Sequence changes in a minibinder against a putative mycobacterial membrane protein

The target is a putative membrane protein from Mycobacterium, possibly a single domain of it.

Target sequence: MRDHFFGRHQARRLSRRFARVGVEIPSGRLREMLVGMPVSDDEMTSVSFALIAIRINHENRVAKVRRLQRRCRQALISVGLASSR

The site is mostly helical. It centres on the target's D41 to N60 stretch, where hydrophobic M44, V47, F49, L51, I52 and I56 lie among charged D41, R55 and E59. Target residues Q10, L14 and M33 to V39 also contribute.

The binder is a helical protein of 93 residues. Its starting sequence is: EEEEEEEEEKKEELIEIIDEGAEEIKKHFDNGDIVEVRRIFRKVMREVFKYLSEDQKAKFLKILVEELIGSDDTSDDFLDHFAKLLKKFIKAR

The predicted pose of the binder on its target:
């Protein structure tokens, strides 16, 4: 049975993304967890937090950018600058 | 009889912990206080993971990884989805 859903490259990328939110888990360990090796409650908590934090930070950043874009567009319309762009 | 009633009370307690935690996390997340978000999240997950079986924890992790990797759209309700997923696992226990 082949399993290429989560390769070594993807595990390294995920490990680096985890580190950005303060969670240090080696990529090899992440691969072990995903193939069903035993995971401690502390590890589960850390991985779950990292996954949620990565997603929430992305959503928050996108939402902030969209709000800023809306404010800039409204300001440009208010001063008649929207038609020049 | 009483063991079943205690089990249902425990499930209800955990569901309340998840819901209250999610509300608190939303407040601090909106304020940009990631340190408090992390603290509350750890508190909630510690209680929930004590209750879940090892098989359930493995399934939960795989679902989260798949959703993170496979999602092209950002959902404004990902925290609500996360809370619903936890509660589903609690009720299935």

All structures and mutational effects are computed rather than measured. Each trial is compared with the parent sequence, the best design up to that point. Mutations always refer to the binder, which at the outset has no reliably modelled position on the target.

In trial 1, with S75R, the binder is predicted to hold the target just as firmly. Neither serine nor arginine at this helix 4 position yields a dependable complex, so no contacts can be compared. The mutation is not kept.

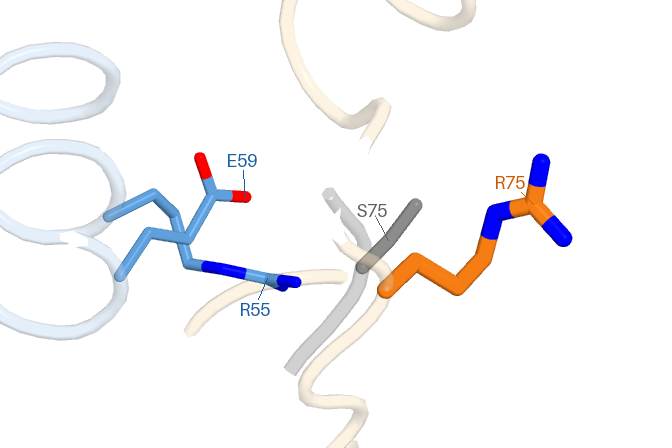
S75R is shown with target R55 and E59, with the old side chain in gray, the new one in orange and target residues in blue. Here and below, any dashes link polar atoms that lie close in one sampled model; the description keeps to bonds found in a majority of the models.

In trial 2, L64Q in helix 3 produces equivalent predicted binding. The glutamine rests against target L51, whereas the parent sequence has no settled placement. This contact brings no evident advantage, and L64 stays.

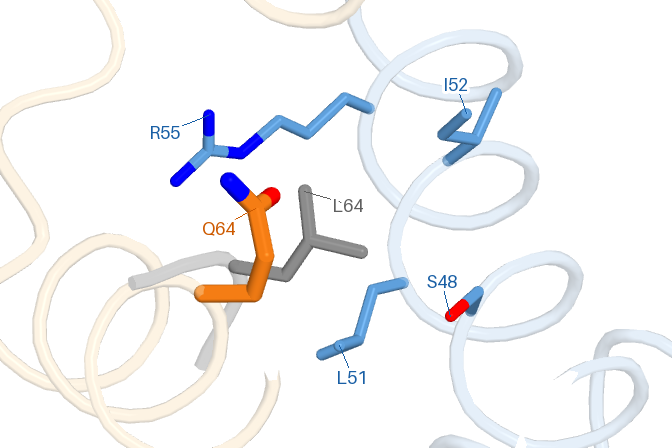
L64Q is shown with target S48, L51, I52 and R55.

In trial 3, predicted affinity following F41T increases. The binder now adopts a defined position, with T41 in helix 2 against target S48 and F49. The smaller side chain plausibly lets the helices approach where phenylalanine obstructed them. F41T enters the parent sequence.

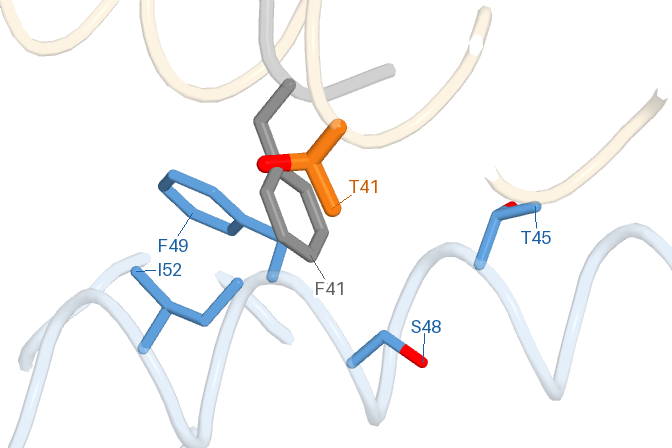
F41T is shown with target T45, S48, F49 and I52.

In trial 4, bearing L79Y, the binder is expected to bind less strongly. L79 in helix 4 makes a hydrophobic contact with target I52, and with tyrosine the placement of the binder becomes uncertain. The larger ring and its hydroxyl may fit this nonpolar spot poorly. L79 is retained.

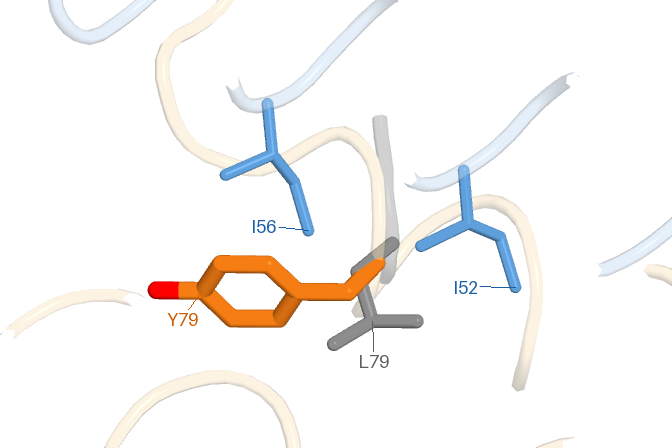
L79Y is shown with target I52 and I56.

In trial 5, the L68W variant keeps the predicted strength of the parent sequence. L68 in helix 3 touches target R17, L51, I54 and R55. Tryptophan exchanges R55 for L14 and hydrogen bonds to the target backbone at L51. The position accommodates bulk without apparent benefit, and the mutation is dropped.

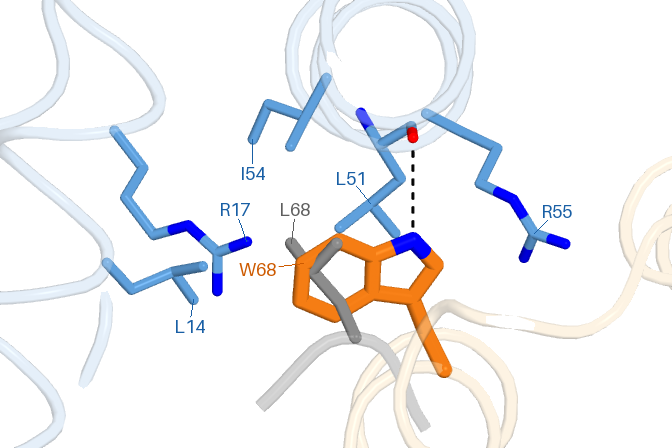
L68W is shown with target L14, R17, L51, I54 and R55.

Trial 6 models L61M+I69V, which appears to leave binding unaffected. Both lie in helix 3. Residue 61 keeps target M44 and V47 and trades M33 for V39, while residue 69 moves from target F6 to Q10 and L34. Binder K57 and K62 gain contacts with target M44 and L34, respectively, and binder L68 loses target I54. These conservative mutations seem merely to redistribute contacts, and neither is kept.

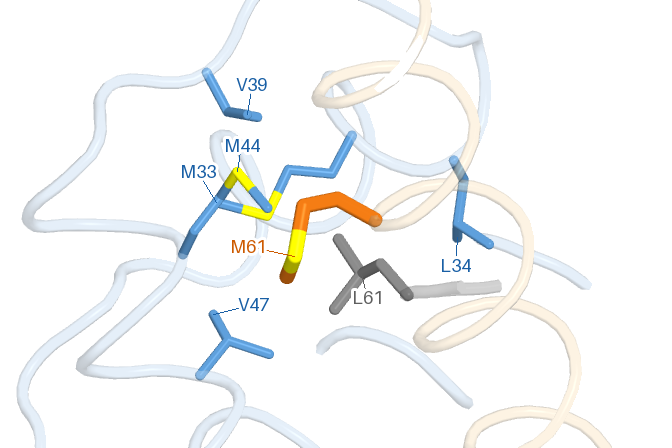
L61M is shown with target M33, L34, V39, M44 and V47.

In trial 7, with K57S+F82H, the binder is predicted to hold the target less firmly. In the parent sequence, K57 in helix 3 forms a salt bridge with target D41, and F82 in helix 4 lies against target S48 and I52. The variant cannot be positioned reliably. Either the lost charge or the more polar ring could be responsible, and both mutations are discarded.

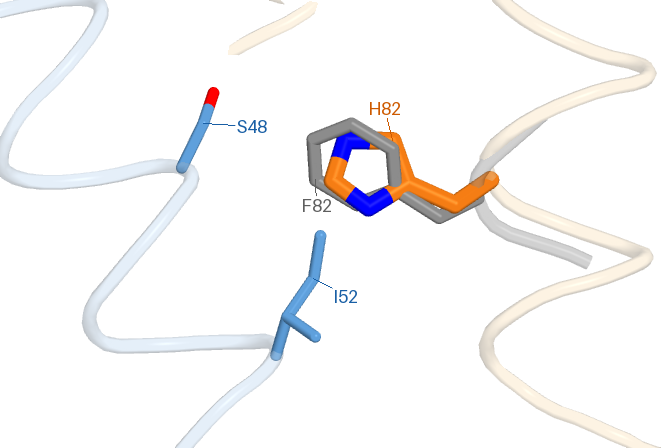
F82H is shown with target S48 and I52.

In trial 8, V37I+K50R in helix 2 produces equivalent predicted binding. Isoleucine keeps the valine's contact with target F49 and also reaches I56. K50 only grazes target D41, and arginine has no persistent partner. The parent sequence is unchanged.

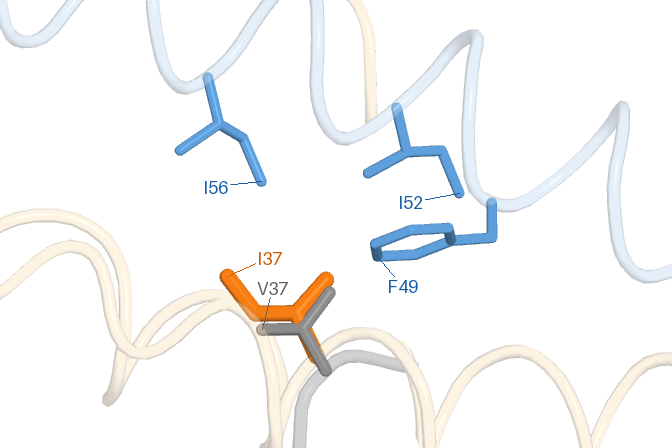
V37I is shown with target F49, I52 and I56.

In trial 9, predicted affinity following K57Y+F82Y decreases sharply. The binder again has no dependable placement, so neither the salt bridge to target D41 nor the contacts with target S48 and I52 can be traced. A hydroxyl near I52 may be costly, as may a ring replacing the lysine, but the effects cannot be separated. Neither mutation is kept.

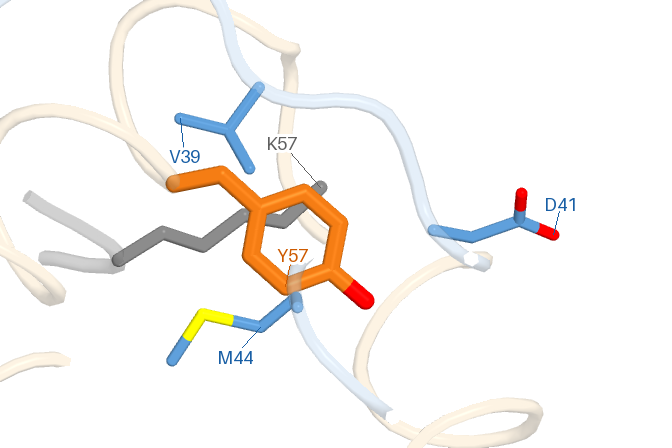
K57Y is shown with target V39, D41 and M44.

In trial 10, bearing L64Q, now alongside T41, the binder is expected to bind with unchanged strength. Leucine and glutamine both touch target L51, suggesting that this contact does not require a fully nonpolar side chain. L64 remains.

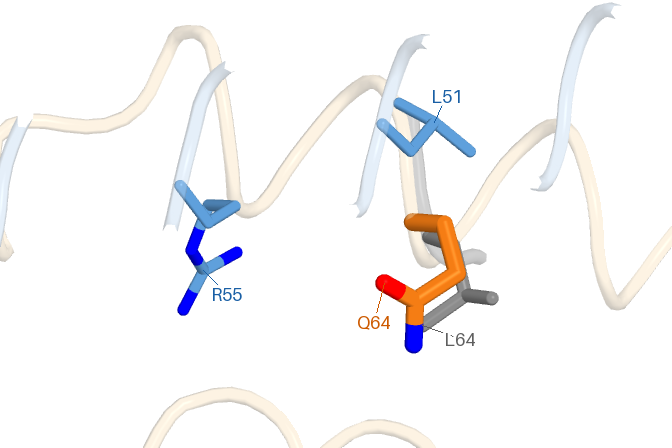
L64Q is shown with target L51 and R55.

In trial 11, the variant with V37I alone keeps the predicted strength of the parent sequence. The added methyl group again extends the contact from target F49 to I56. Its neutrality in isolation indicates that valine already suffices, and V37 stays.

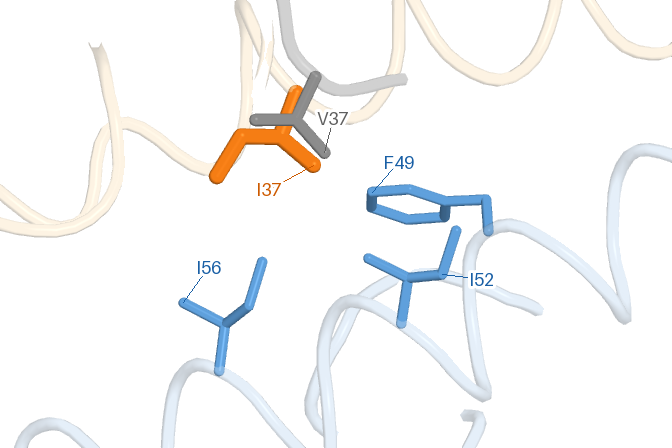
V37I is shown with target F49, I52 and I56.

Trial 12 models F29A+E54Q, which appears to enhance binding. Residue 29 in helix 1 touches target I56 as either phenylalanine or alanine. In helix 3, E54 only brushes target P38 and V39, whereas Q54 hydrogen bonds to the V39 backbone. Binder I34 also gains target A53, and binder K57 gains target M44. Reduced bulk and a neutral amide could each allow a closer fit, but neither is tested alone. Both join the parent sequence.

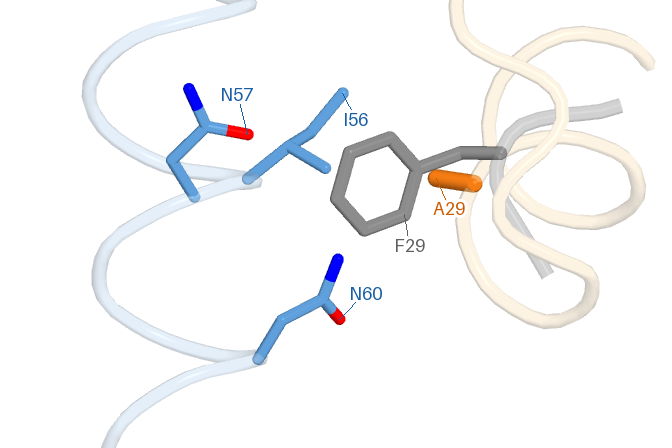
F29A is shown with target I56, N57 and N60.

In trial 13, with R42K+D73L, the binder is predicted to hold the target just as firmly. Residue 42 in helix 2 exchanges a salt bridge with target D42 for contact with target T45. Loop residue 73 stays marginal, shifting from target H58 to R55. Binder S71 gains a hydrogen bond to target R55, while binder S75 meets target I56 and bonds through its backbone to target E59. The gains and losses may offset each other, and the pair is dropped.

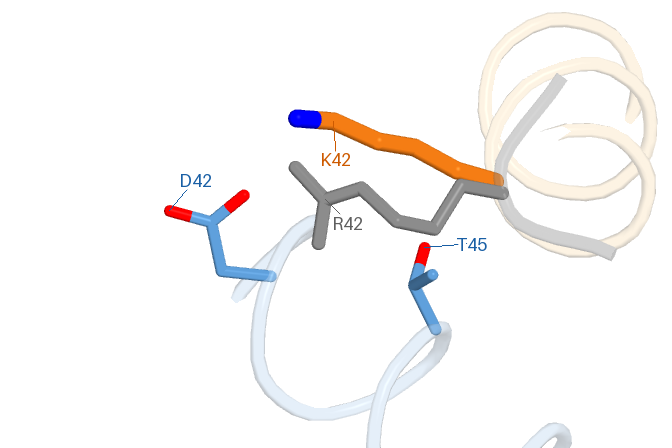
R42K is shown with target D42 and T45.

In trial 14, F78R produces much looser predicted binding. F78 in helix 4 covers target L51, I52 and R55, and with arginine no reliable complex emerges. The mutation probably places a positive charge against hydrophobic residues and beside another arginine. F78 is retained.

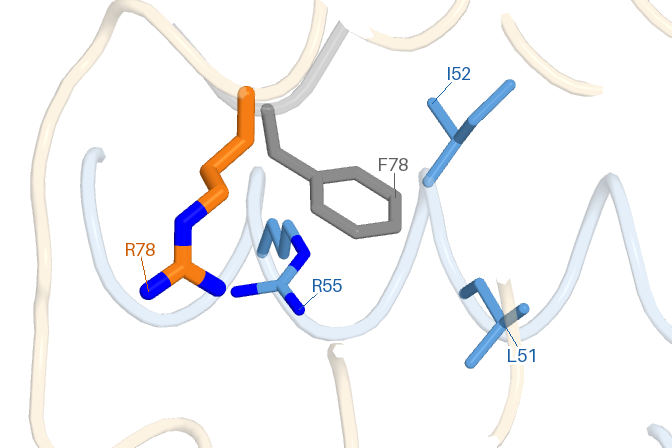
F78R is shown with target L51, I52 and R55.

In trial 15, predicted affinity following E7L is maintained. Neither side chain at this helix 1 position makes lasting contact with the target, which fits the neutral result. E7 stays.

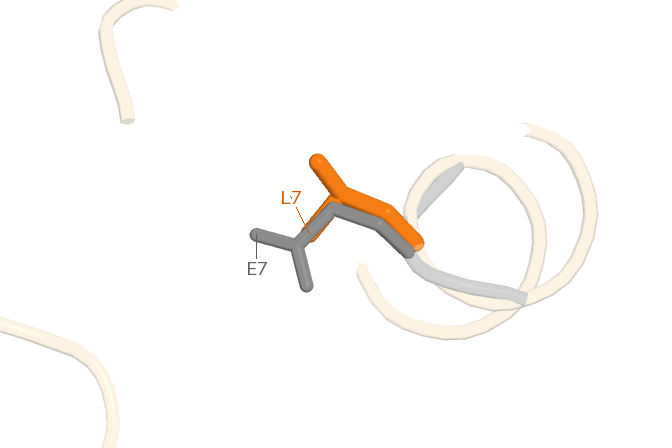
E7L is shown, with no target residue close enough to be drawn.

In trial 16, bearing K57L+L68S, the binder is expected to bind more strongly. Residue 57 keeps target M44 but gives up the salt bridge to target D41. Residue 68 replaces its contacts with target L51, I54 and R55 by a contact with L14 and a hydrogen bond to R55. Binder M45 and F60 gain target M44, and binder F49 gains target S40. Binder Q54 loses its hydrogen bond, and binder V65 loses target F6 and L51. Serine may be a better partner for the arginine, although the mutations are not separated here. Both are carried forward.

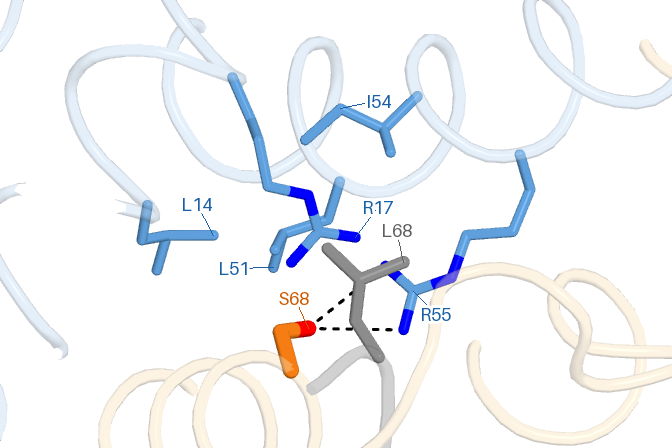
L68S is shown with target L14, R17, L51, I54 and R55.

In trial 17, the F49N variant gains predicted strength over the parent sequence. Binder F49 in helix 2 lies against target S40, D41 and M44. Asparagine keeps the contacts with D41 and M44 and hydrogen bonds to the D41 backbone, so a small amide seems to suit this polar edge better than a ring. Elsewhere, binder S75 gains hydrogen bonds to target E59, and binder F82 loses target I52. F49N is adopted.

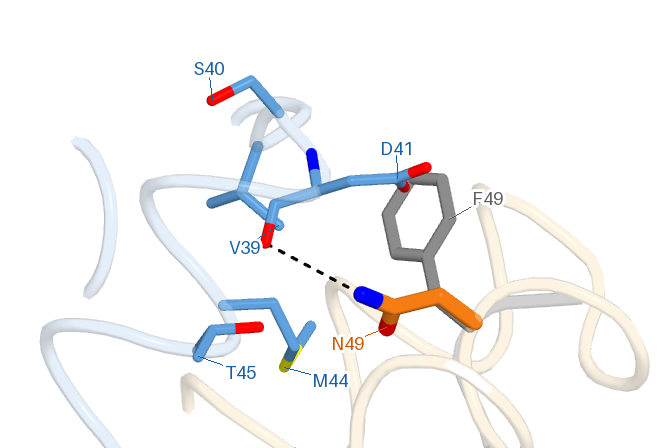
F49N is shown with target V39, S40, D41, M44 and T45.

Trial 18 models L57K, which appears to enhance binding. Like leucine, lysine lays its aliphatic chain against target M44, and it also restores the salt bridge with target D41. Binder L61 gains target E43, and binder S68 gains target L51. The reversion is kept. It suggests that L68S drove the gain in trial 16, although N49 was absent then.

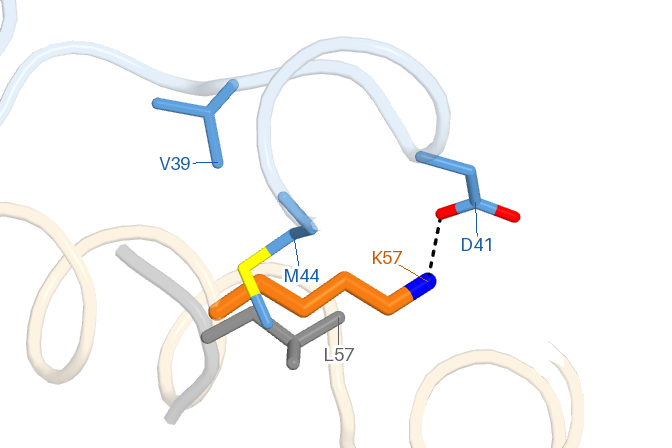
L57K is shown with target V39, D41 and M44.

The best design overall is the trial 18 variant, F29A+F41T+F49N+E54Q+L68S relative to the start. It has a confidently modelled interface and is predicted to bind far better than the starting design.

Final sequence: EEEEEEEEEKKEELIEIIDEGAEEIKKHADNGDIVEVRRITRKVMREVNKYLSQDQKAKFLKILVEESIGSDDTSDDFLDHFAKLLKKFIKAR

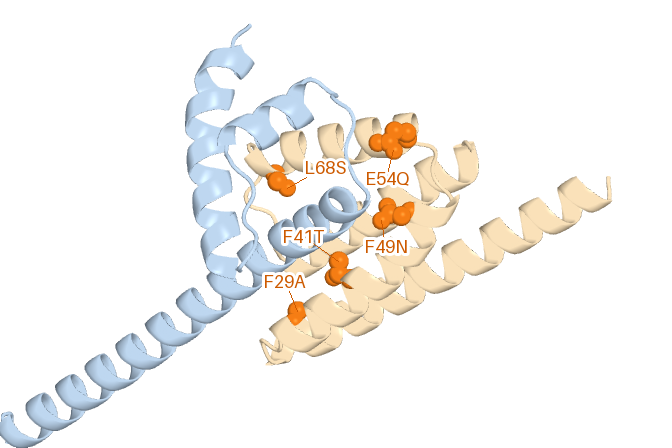
The final complex is shown with the target in pale blue, the binder in pale orange and the side chains that differ from the start as orange spheres.

The predictions favor a binder that covers the target's hydrophobic helix surface with nonpolar side chains. Binder F78 and L79 meet target I52, with F78 also reaching L51. Binder I34 and V37 cover target F49 and I56, and binder M45, F60 and L61 gather around target M44. A small threonine is favored at binder position 41, opposite target S48 and F49.

Around this core, the predictions favor matched polar partners: binder K57 for target D41, N49 for the target D41 backbone, and probably S68 for target R55. Binder Q54, which bonds to the target V39 backbone, and A29 are supported only as a pair. The changes tried at binder positions 7, 37 and 64 make little difference. The predictions disfavor phenylalanine at binder positions 41 and 49, arginine at 78 and tyrosine at 79. Histidine and tyrosine at 82 also warrant caution, although each was tried only together with the loss of binder K57.